Target, a PTS EIIA type-2 domain-containing protein from Bacilli: MNNSQLINKSLIELNVHAQTKNEALREVANIAYNAGRLESGESYLNGMLERENTSTTGFGGGVAIPHAKVDGVLEPTISVIKLKQAVEWNAMDDKPVQLLIALAVPKKQEGTVHLKLLAKLSENLMEEDFVDSLQSANTKEEILKTITSIFK

Starting minibinder: EFSFEKMEKKVKEFTKNEEAKEVAKRFMKKVKRKIERAEENGEDSEELEEKLMFAFFFFISILKSFFGDDKDEKDQ

Computed backbone of the complex, before any changes:
Amino acid sequence: MNNSQLINKSLIELNVHAQTKNEALREVANIAYNAGRLESGESYLNGMLERENTSTTGFGGGVAIPHAKVDGVLEPTISVIKLKQAVEWNAMDDKPVQLLIALAVPKKQEGTVHLKLLAKLSENLMEEDFVDSLQSANTKEEILKTITSIFK
Amino acid sequence: EFSFEKMEKKVKEFTKNEEAKEVAKRFMKKVKRKIERAEENGEDSEELEEKLMFAFFFFISILKSFFGDDKDEKDQ
């Protein structure tokens, strides 16, 4: 269940430059595409942009969870991106976002694996020490370890 | 203002997917538990309650994105 198929170091980038939410989402799509997770980077980017139009994905505490379920995604994927500079996201607490935990799901994905993933992620996002661990991490290895620890 | 009744109603209505409903119910119970424990400990829970209720509805919005399936009338 908990394995590197959902996330690996190629899906983690630190110090990513973006000045706007849309630029940050483009970087998210580029990273997942370059990691071989997308048939179409544009499909995933457009899906995330459409989702942002319905309500913010800015959870608070400097964290956003951009996400989309679209045909251009080849398999369920988690990406973690830390921006070099916090970016406005209309988050629930009105603070800018620096940490992105991005979710990509194929449009025809069935089953419950990503439900369990999402539940575990959401539960841990309510815990300050989990978020602090991601925010203070300085290496891809630290990020990967923290994310995969959710799935014990 | 948010209330536990509104949370329960949202869990029933946001999707037809029964597994997603079960996940949402477990999340709702954890939110309720955290609020109740703060009140039992004599803490001022008003800010915590608002934060946790926003977290609940945020989580539901993500579940709806993945399992709300559809183009039927309820989504439009």

Every structure here is predicted, and every verdict on binding is computed from those structures rather than measured.

## Mutant 1: Arg26Glu + Phe58Met

Relative to the starting design, Arg26Glu + Phe58Met makes a better predicted binder. Position 26, on binder helix 2, has no steady target contact either way. On helix 3, Met58 keeps the target's Thr57 and Phe59 but gives up Gly58, Ile65 and Met92. Binder Lys51 gains a salt bridge to target Glu128, which may help, while binder Phe66 loses Leu118. Neither mutation can be credited alone, and both carry forward.

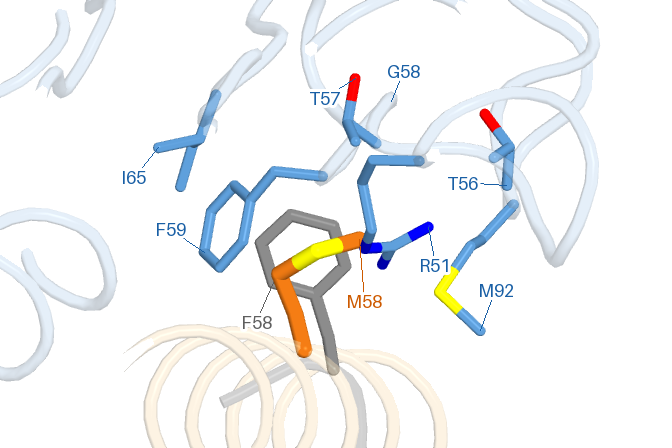
Phe58Met near target Thr57, Phe59, Ile65 and Met92, with the old side chain gray, the new one orange and target residues blue. Here and below, any dashes link polar atoms that lie close in one sampled model; the description keeps to bonds found in a majority of the models.

## Mutant 2: Met58Arg + Ser65Leu

Against the best design so far, Met58Arg + Ser65Leu is predicted to be far worse. Arg58 hydrogen-bonds to the target's Thr56 backbone but brings its positive charge close to target Arg51. Leu65 packs against target His67, Ala68 and Val105, a site the serine hardly reached, while binder Ile62 and Phe66 lose His67. Charge repulsion is a plausible cost, though not isolated.

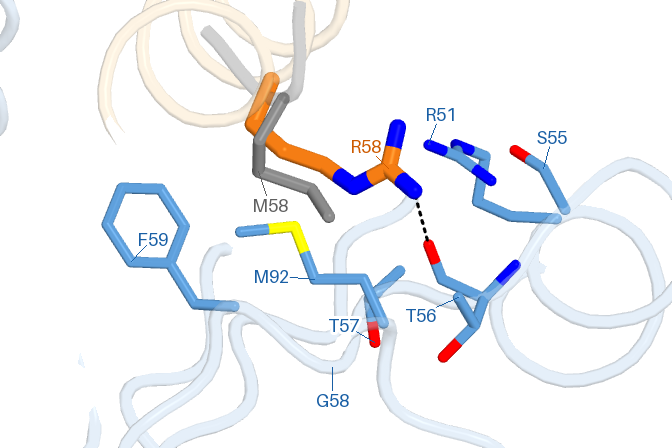
Met58Arg near target Arg51, Thr56 and Phe59.

## Mutant 3: Phe54Ile + Ile62Val

Swapped into the best design so far, Phe54Ile + Ile62Val impairs predicted binding. Both helix 3 positions keep their target partners: Met92 for position 54, and Ile65, His67 and Leu118 for position 62. Smaller side chains may fill these sites less well, but the contacts do not explain the loss.

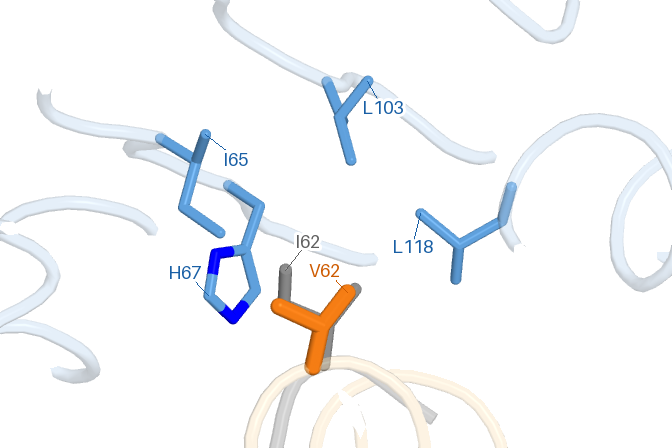
Ile62Val among target Ile65, His67 and Leu118.

## Mutant 4: Met58Arg + Phe59Val

After Met58Arg + Phe59Val, predicted affinity is much lower. Arg58 retains only the target's Phe59. The binder's own Phe59 lay against Leu118, Ala119 and Ser122 on a target helix, and the shorter valine reaches only Ser122. Lost hydrophobic coverage and a charge in a largely nonpolar site could both contribute.

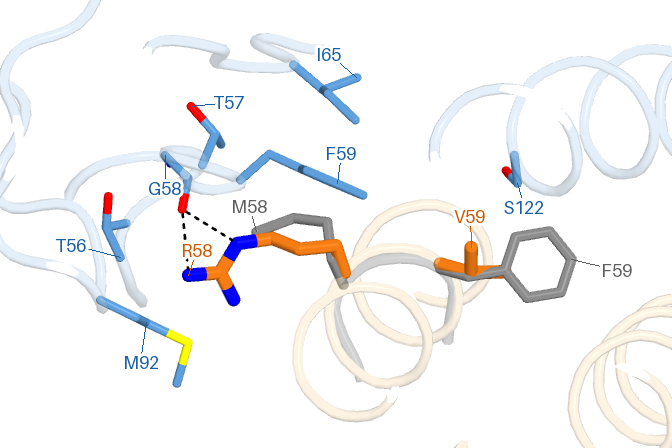
Met58Arg and Phe59Val with target Thr57, Phe59 and Ser122.

## Mutant 5: Met58Arg + Phe66Ala

Met58Arg + Phe66Ala makes a far poorer predicted binder, with no reliable placement on the target. Alanine removes a ring that packed against target His67, Ala68, Lys69, Leu103 and Val105. That is probably costly, but every mutant carrying Arg58 has fared badly, so the alanine's share is uncertain.

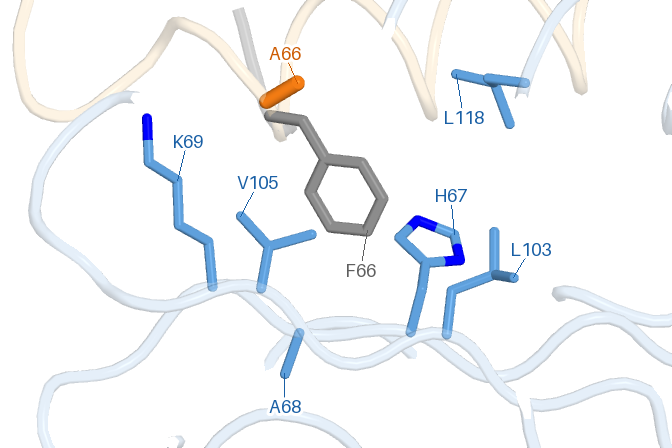
Phe66Ala, laid onto the earlier design's pose, near target His67, Lys69, Leu103 and Val105.

## Mutant 6: Val23Lys + Ile62Ser

Val23Lys + Ile62Ser is computed to be far worse, and the docking is again uncertain. Binder Val23 rested on target Leu115, and Ile62 on Ile65, His67 and Leu118. A charged lysine and a small polar serine are likely poor partners for these mostly greasy surfaces.

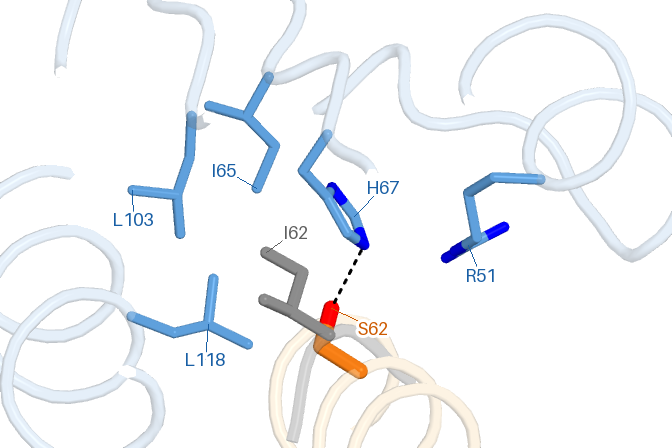
Ile62Ser near target Ile65, His67 and Leu118.

## Mutant 7: Glu19Ser + Lys34Met

The Glu19Ser + Lys34Met change weakens predicted binding. Glu19 on binder helix 2 packed against target Thr112, which serine only grazes. Further along that helix, Met34 preserves the lysine's contact with target Met126 but cannot form its salt bridge to Glu127. Either loss could account for the result.

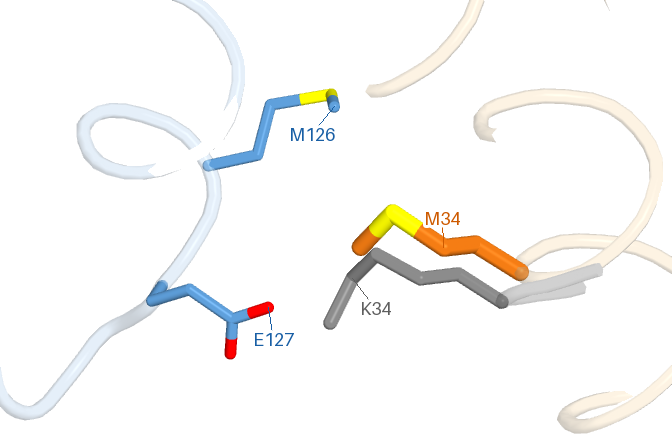
Lys34Met beside target Met126 and Glu127.

## Mutant 8: Ile62Val + Ser65Leu

With Ile62Val + Ser65Leu, predicted affinity is higher. Leu65 replaces a marginal contact with packing against target His67, Ala68, Lys69, Leu103 and Val105, plus a backbone hydrogen bond to Lys69. Val62 keeps only target Leu118.

The binder also shifts. Its Met58 now lies among target Ile65, Leu103, Leu121, Ser122 and Leu125, its Phe54 leaves Met92, and its Phe66 sits against Gln109, His114, Leu115 and Leu118. On helix 2, Glu22 gains a salt bridge to target Lys116, and Val23 reaches Lys116 and Ala119.

Each mutation appeared earlier in a losing pair, so context matters. Perhaps the smaller valine lets the helix settle while leucine takes over the site Phe66 held. Both carry forward.

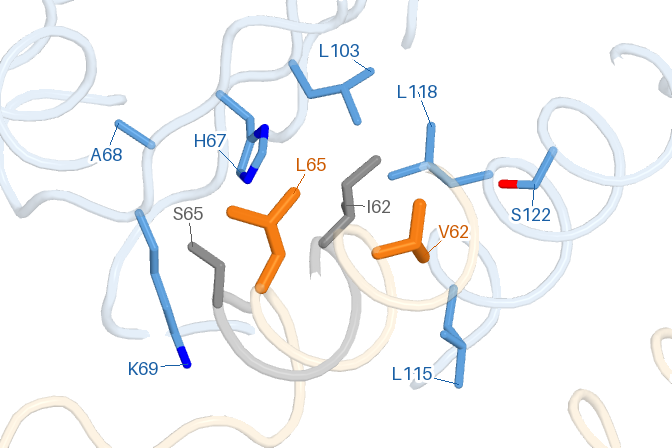
Ser65Leu and Ile62Val with target His67, Lys69, Leu103 and Leu118.

## Mutant 9: Val31Ala + Glu47Asp

Relative to the new best design, Val31Ala + Glu47Asp makes a much poorer predicted binder. Ala31 on helix 2 no longer reaches target Met126. Asp47 removes a close approach between like charges, binder Glu47 and target Glu128, but any relief is outweighed. The binder also loses its salt bridge to Lys116, suggesting that helix 2 is less well seated.

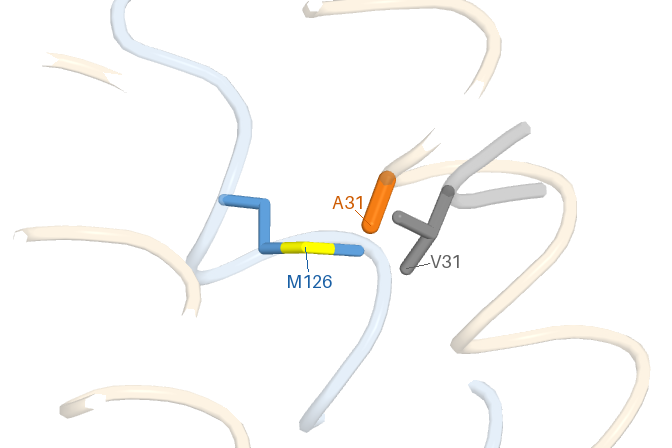
Val31Ala beside target Met126.

## Mutant 10: Glu26Leu + Phe27Met

Glu26Leu + Phe27Met comes out far worse in the prediction. Binder Glu26 only brushed target Glu123, and leucine finds no steady partner. Phe27 spanned target Ser122, Glu123 and Met126, whereas methionine loses Glu123. The binder moves and lets go of Lys116. A broad, rigid ring may brace this helix better than a flexible chain.

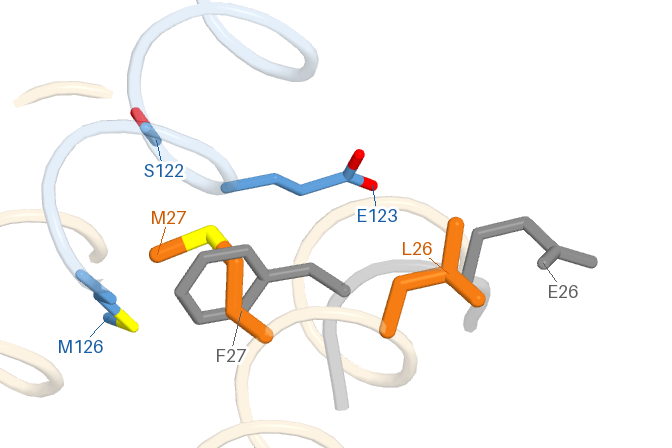
Phe27Met and Glu26Leu near target Ser122, Glu123 and Met126.

## Mutant 11: Phe54Ile + Leu65Phe

Introducing Phe54Ile + Leu65Phe sharply impairs predicted binding. Binder Phe54 packed against target Phe59, Val63, Ile65 and Leu125, but isoleucine touches only Met92. Phe65 keeps target His67 and Ala68 and reaches Arg51, but loses Leu103, Val105 and the Lys69 hydrogen bond as the pose changes. The ring may be too bulky here, though Ile54 was also part of an earlier loss.

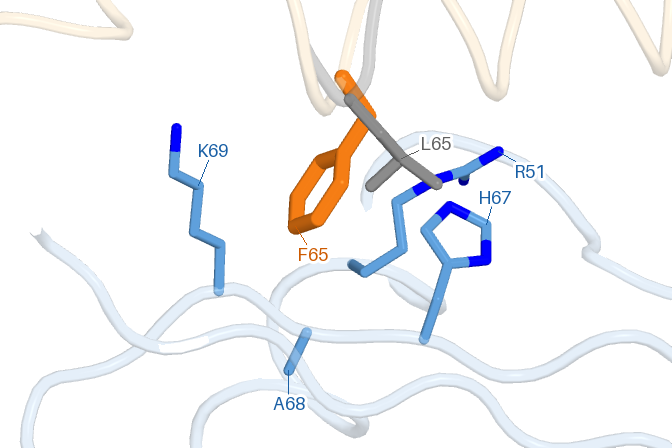
Leu65Phe, with the old binder laid onto the new pose, near target Arg51, His67, Ala68 and Lys69.

## Mutant 12: Phe27Leu + Phe66Gln

After Phe27Leu + Phe66Gln, expected affinity is much lower. Leu27 loses target Ser122. Polar Gln66 keeps target Gln109 but none of the ring's contacts with His114, Leu115 and Leu118. The binder shifts, plausibly because both of its contacting helices have lost an aromatic anchor.

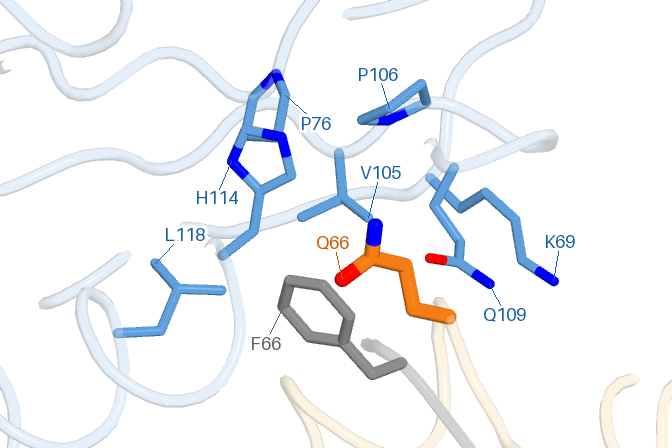
Phe66Gln near target Gln109, His114 and Leu118.

## Mutant 13: Phe57Ala + Leu65Ile

Phe57Ala + Leu65Ile makes a roughly equivalent predicted binder. Ala57 on helix 3 still touches target Phe59 but not Met92. Ile65 retains target His67, Val105 and the backbone hydrogen bond to Lys69, while dropping the other packing. Unless the effects cancel, the ring at 57 is dispensable and either branched aliphatic residue serves at 65. The best design so far stays unchanged.

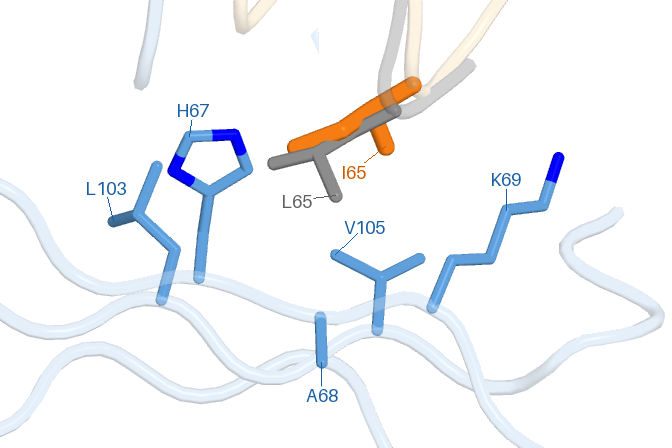
Leu65Ile among target His67, Lys69 and Val105.

## Mutant 14: Glu19Gln + Val62Tyr

Glu19Gln + Val62Tyr is predicted to be far worse, and no dependable complex emerges. Binder Glu19 hydrogen-bonded to target Thr112, which glutamine could in principle still do. Tyrosine is the more drastic change, putting a large ring where valine fitted against target Leu118. Crowding is the likelier explanation.

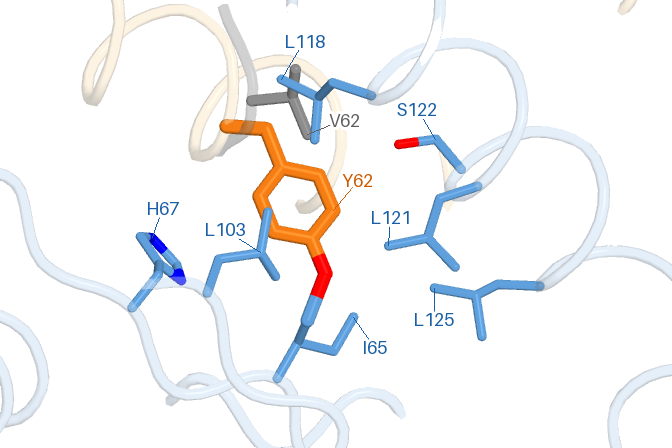
Val62Tyr near target Ile65, His67, Leu103 and Leu118.

## Mutant 15: Val31Leu + Phe66Leu

Swapping in Val31Leu + Phe66Leu impairs modelled binding. Leu31, though larger than valine, loses target Met126. Leu66 keeps target Leu115 and Leu118 and adds Ala119, but gives up Gln109 and His114. Binder Val23 also comes away from Leu115 and Lys116. Hydrophobicity alone seems insufficient, with shape mattering at one or both positions.

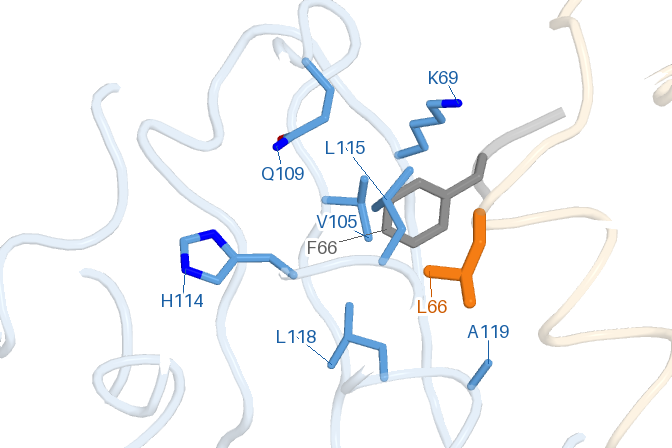
Phe66Leu near target Gln109, His114, Leu115 and Leu118.

## Mutant 16: Glu19Leu + Lys30Glu

With Glu19Leu + Lys30Glu, predicted affinity falls steeply and the binder's position becomes uncertain. Leucine's side chain cannot replace the hydrogen bond to target Thr112. Binder Lys30 lay against target Glu123 and Met126, with Glu127 nearby, so reversing its charge probably creates repulsion.

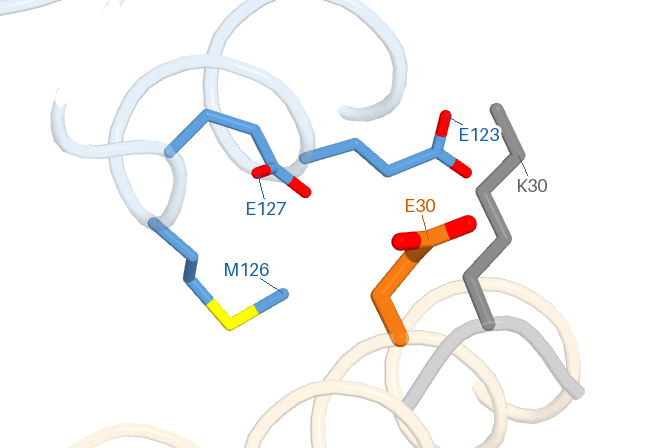
Lys30Glu near target Glu123, Met126 and Glu127.

## Mutant 17: Phe27His + Phe66Ile

Phe27His + Phe66Ile makes a far poorer predicted binder. His27 gains a hydrogen bond to target Glu123 but loses Ser122. Ile66, like leucine before it, contacts target Leu115, Leu118 and Ala119 while missing Gln109 and His114. The binder moves, losing contacts with Thr112 and Lys116. New polar bonding apparently does not repay the loss of the phenylalanines.

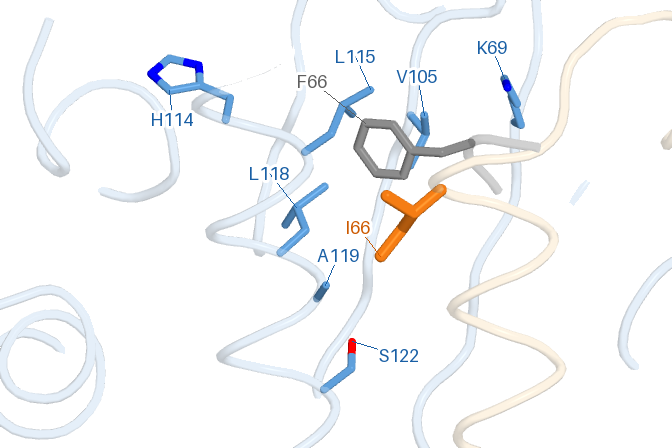
Phe66Ile near target His114, Leu115, Leu118 and Ala119.

## Mutant 18: Glu26Arg + Met58Trp

Against the best design so far, Glu26Arg + Met58Trp is computed to be far worse. The restored Arg26 has no steady target contact. Met58 reached target Ile65, Leu103, Leu121, Ser122 and Leu125, but tryptophan keeps only Ile65 as the binder shifts. The pocket probably suits a slim, flexible chain better than a bulky ring system, although the charge reversal at 26 may contribute.

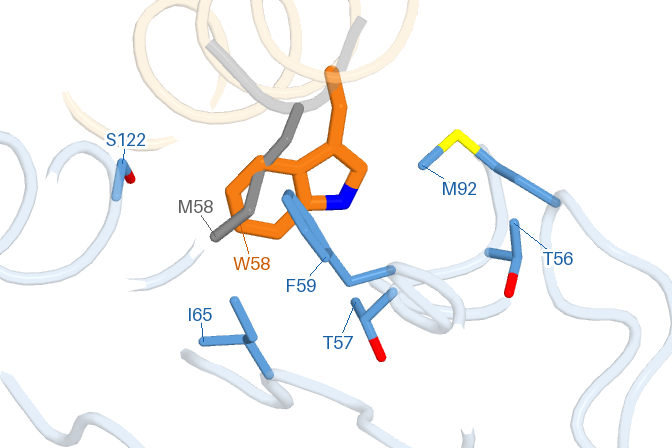
Met58Trp, with the old binder laid onto the new pose, near target Phe59, Ile65, Met92 and Ser122.

## Mutant 19: Phe57Asn + Asp70Pro

The Phe57Asn + Asp70Pro change boosts predicted binding. Asn57, like alanine earlier, keeps target Phe59 and loses Met92. Position 70, in the loop after binder helix 3, has no steady target contact either way. Proline might stiffen that loop, but the contacts do not explain the gain. Both mutations carry forward.

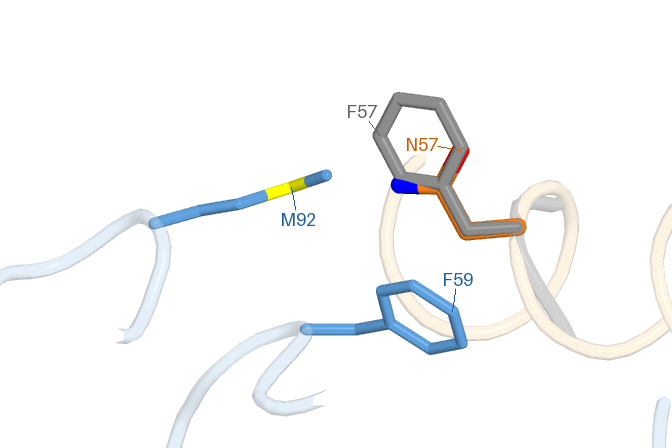
Phe57Asn beside target Phe59 and Met92.

## The resulting design

Mutant 19 is the best overall, with a confidently modelled interface and far better predicted binding than the start. It carries Arg26Glu + Phe57Asn + Phe58Met + Ile62Val + Ser65Leu + Asp70Pro.

Final sequence: EFSFEKMEKKVKEFTKNEEAKEVAKEFMKKVKRKIERAEENGEDSEELEEKLMFAFNMFISVLKLFFGDPKDEKDQ

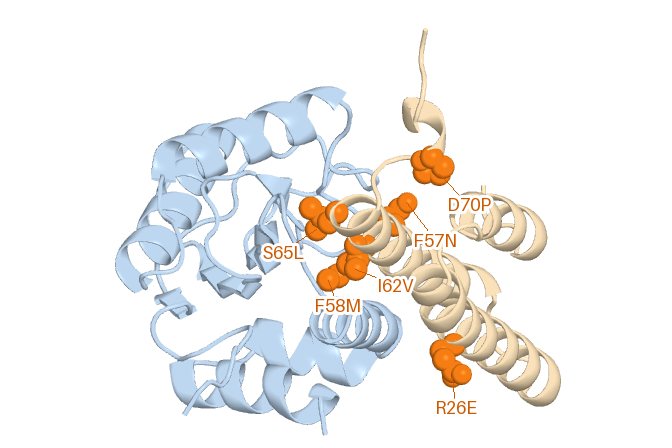
The whole final complex, with the target pale blue, the binder pale orange and side chains that differ from the start as orange spheres.

## What the predictions favor

Since the mutations came in pairs, single-position preferences are inferences. The predictions favor a closely fitted hydrophobic face on binder helix 3. Phe54 covers target Phe59, Val63, Ile65 and Leu125, and flexible Met58 reaches toward Leu103 and Leu121. Binder Phe59 and Phe66 lie along the target helix running from His114 to Ser122. Leucine or isoleucine at 65 fits the site around target His67 and Val105, in combination with a compact valine at 62. Position 57 needs no ring.

On helix 2, they favor Val23 against target Leu115, with Phe27 and Val31 against Met126. Polar partners line the edges: binder Glu19 by Thr112, Glu22 opposite Lys116, Lys30 and Lys34 opposite Glu127, and helix 3's Lys51 opposite Glu128.

The changes to avoid, on these predictions, are arginine or tryptophan at 58, aromatic bulk at 62 or 65, charged or polar residues at 23 and 62, an acid at 30, and replacement of the phenylalanines at 27, 54, 59 and 66.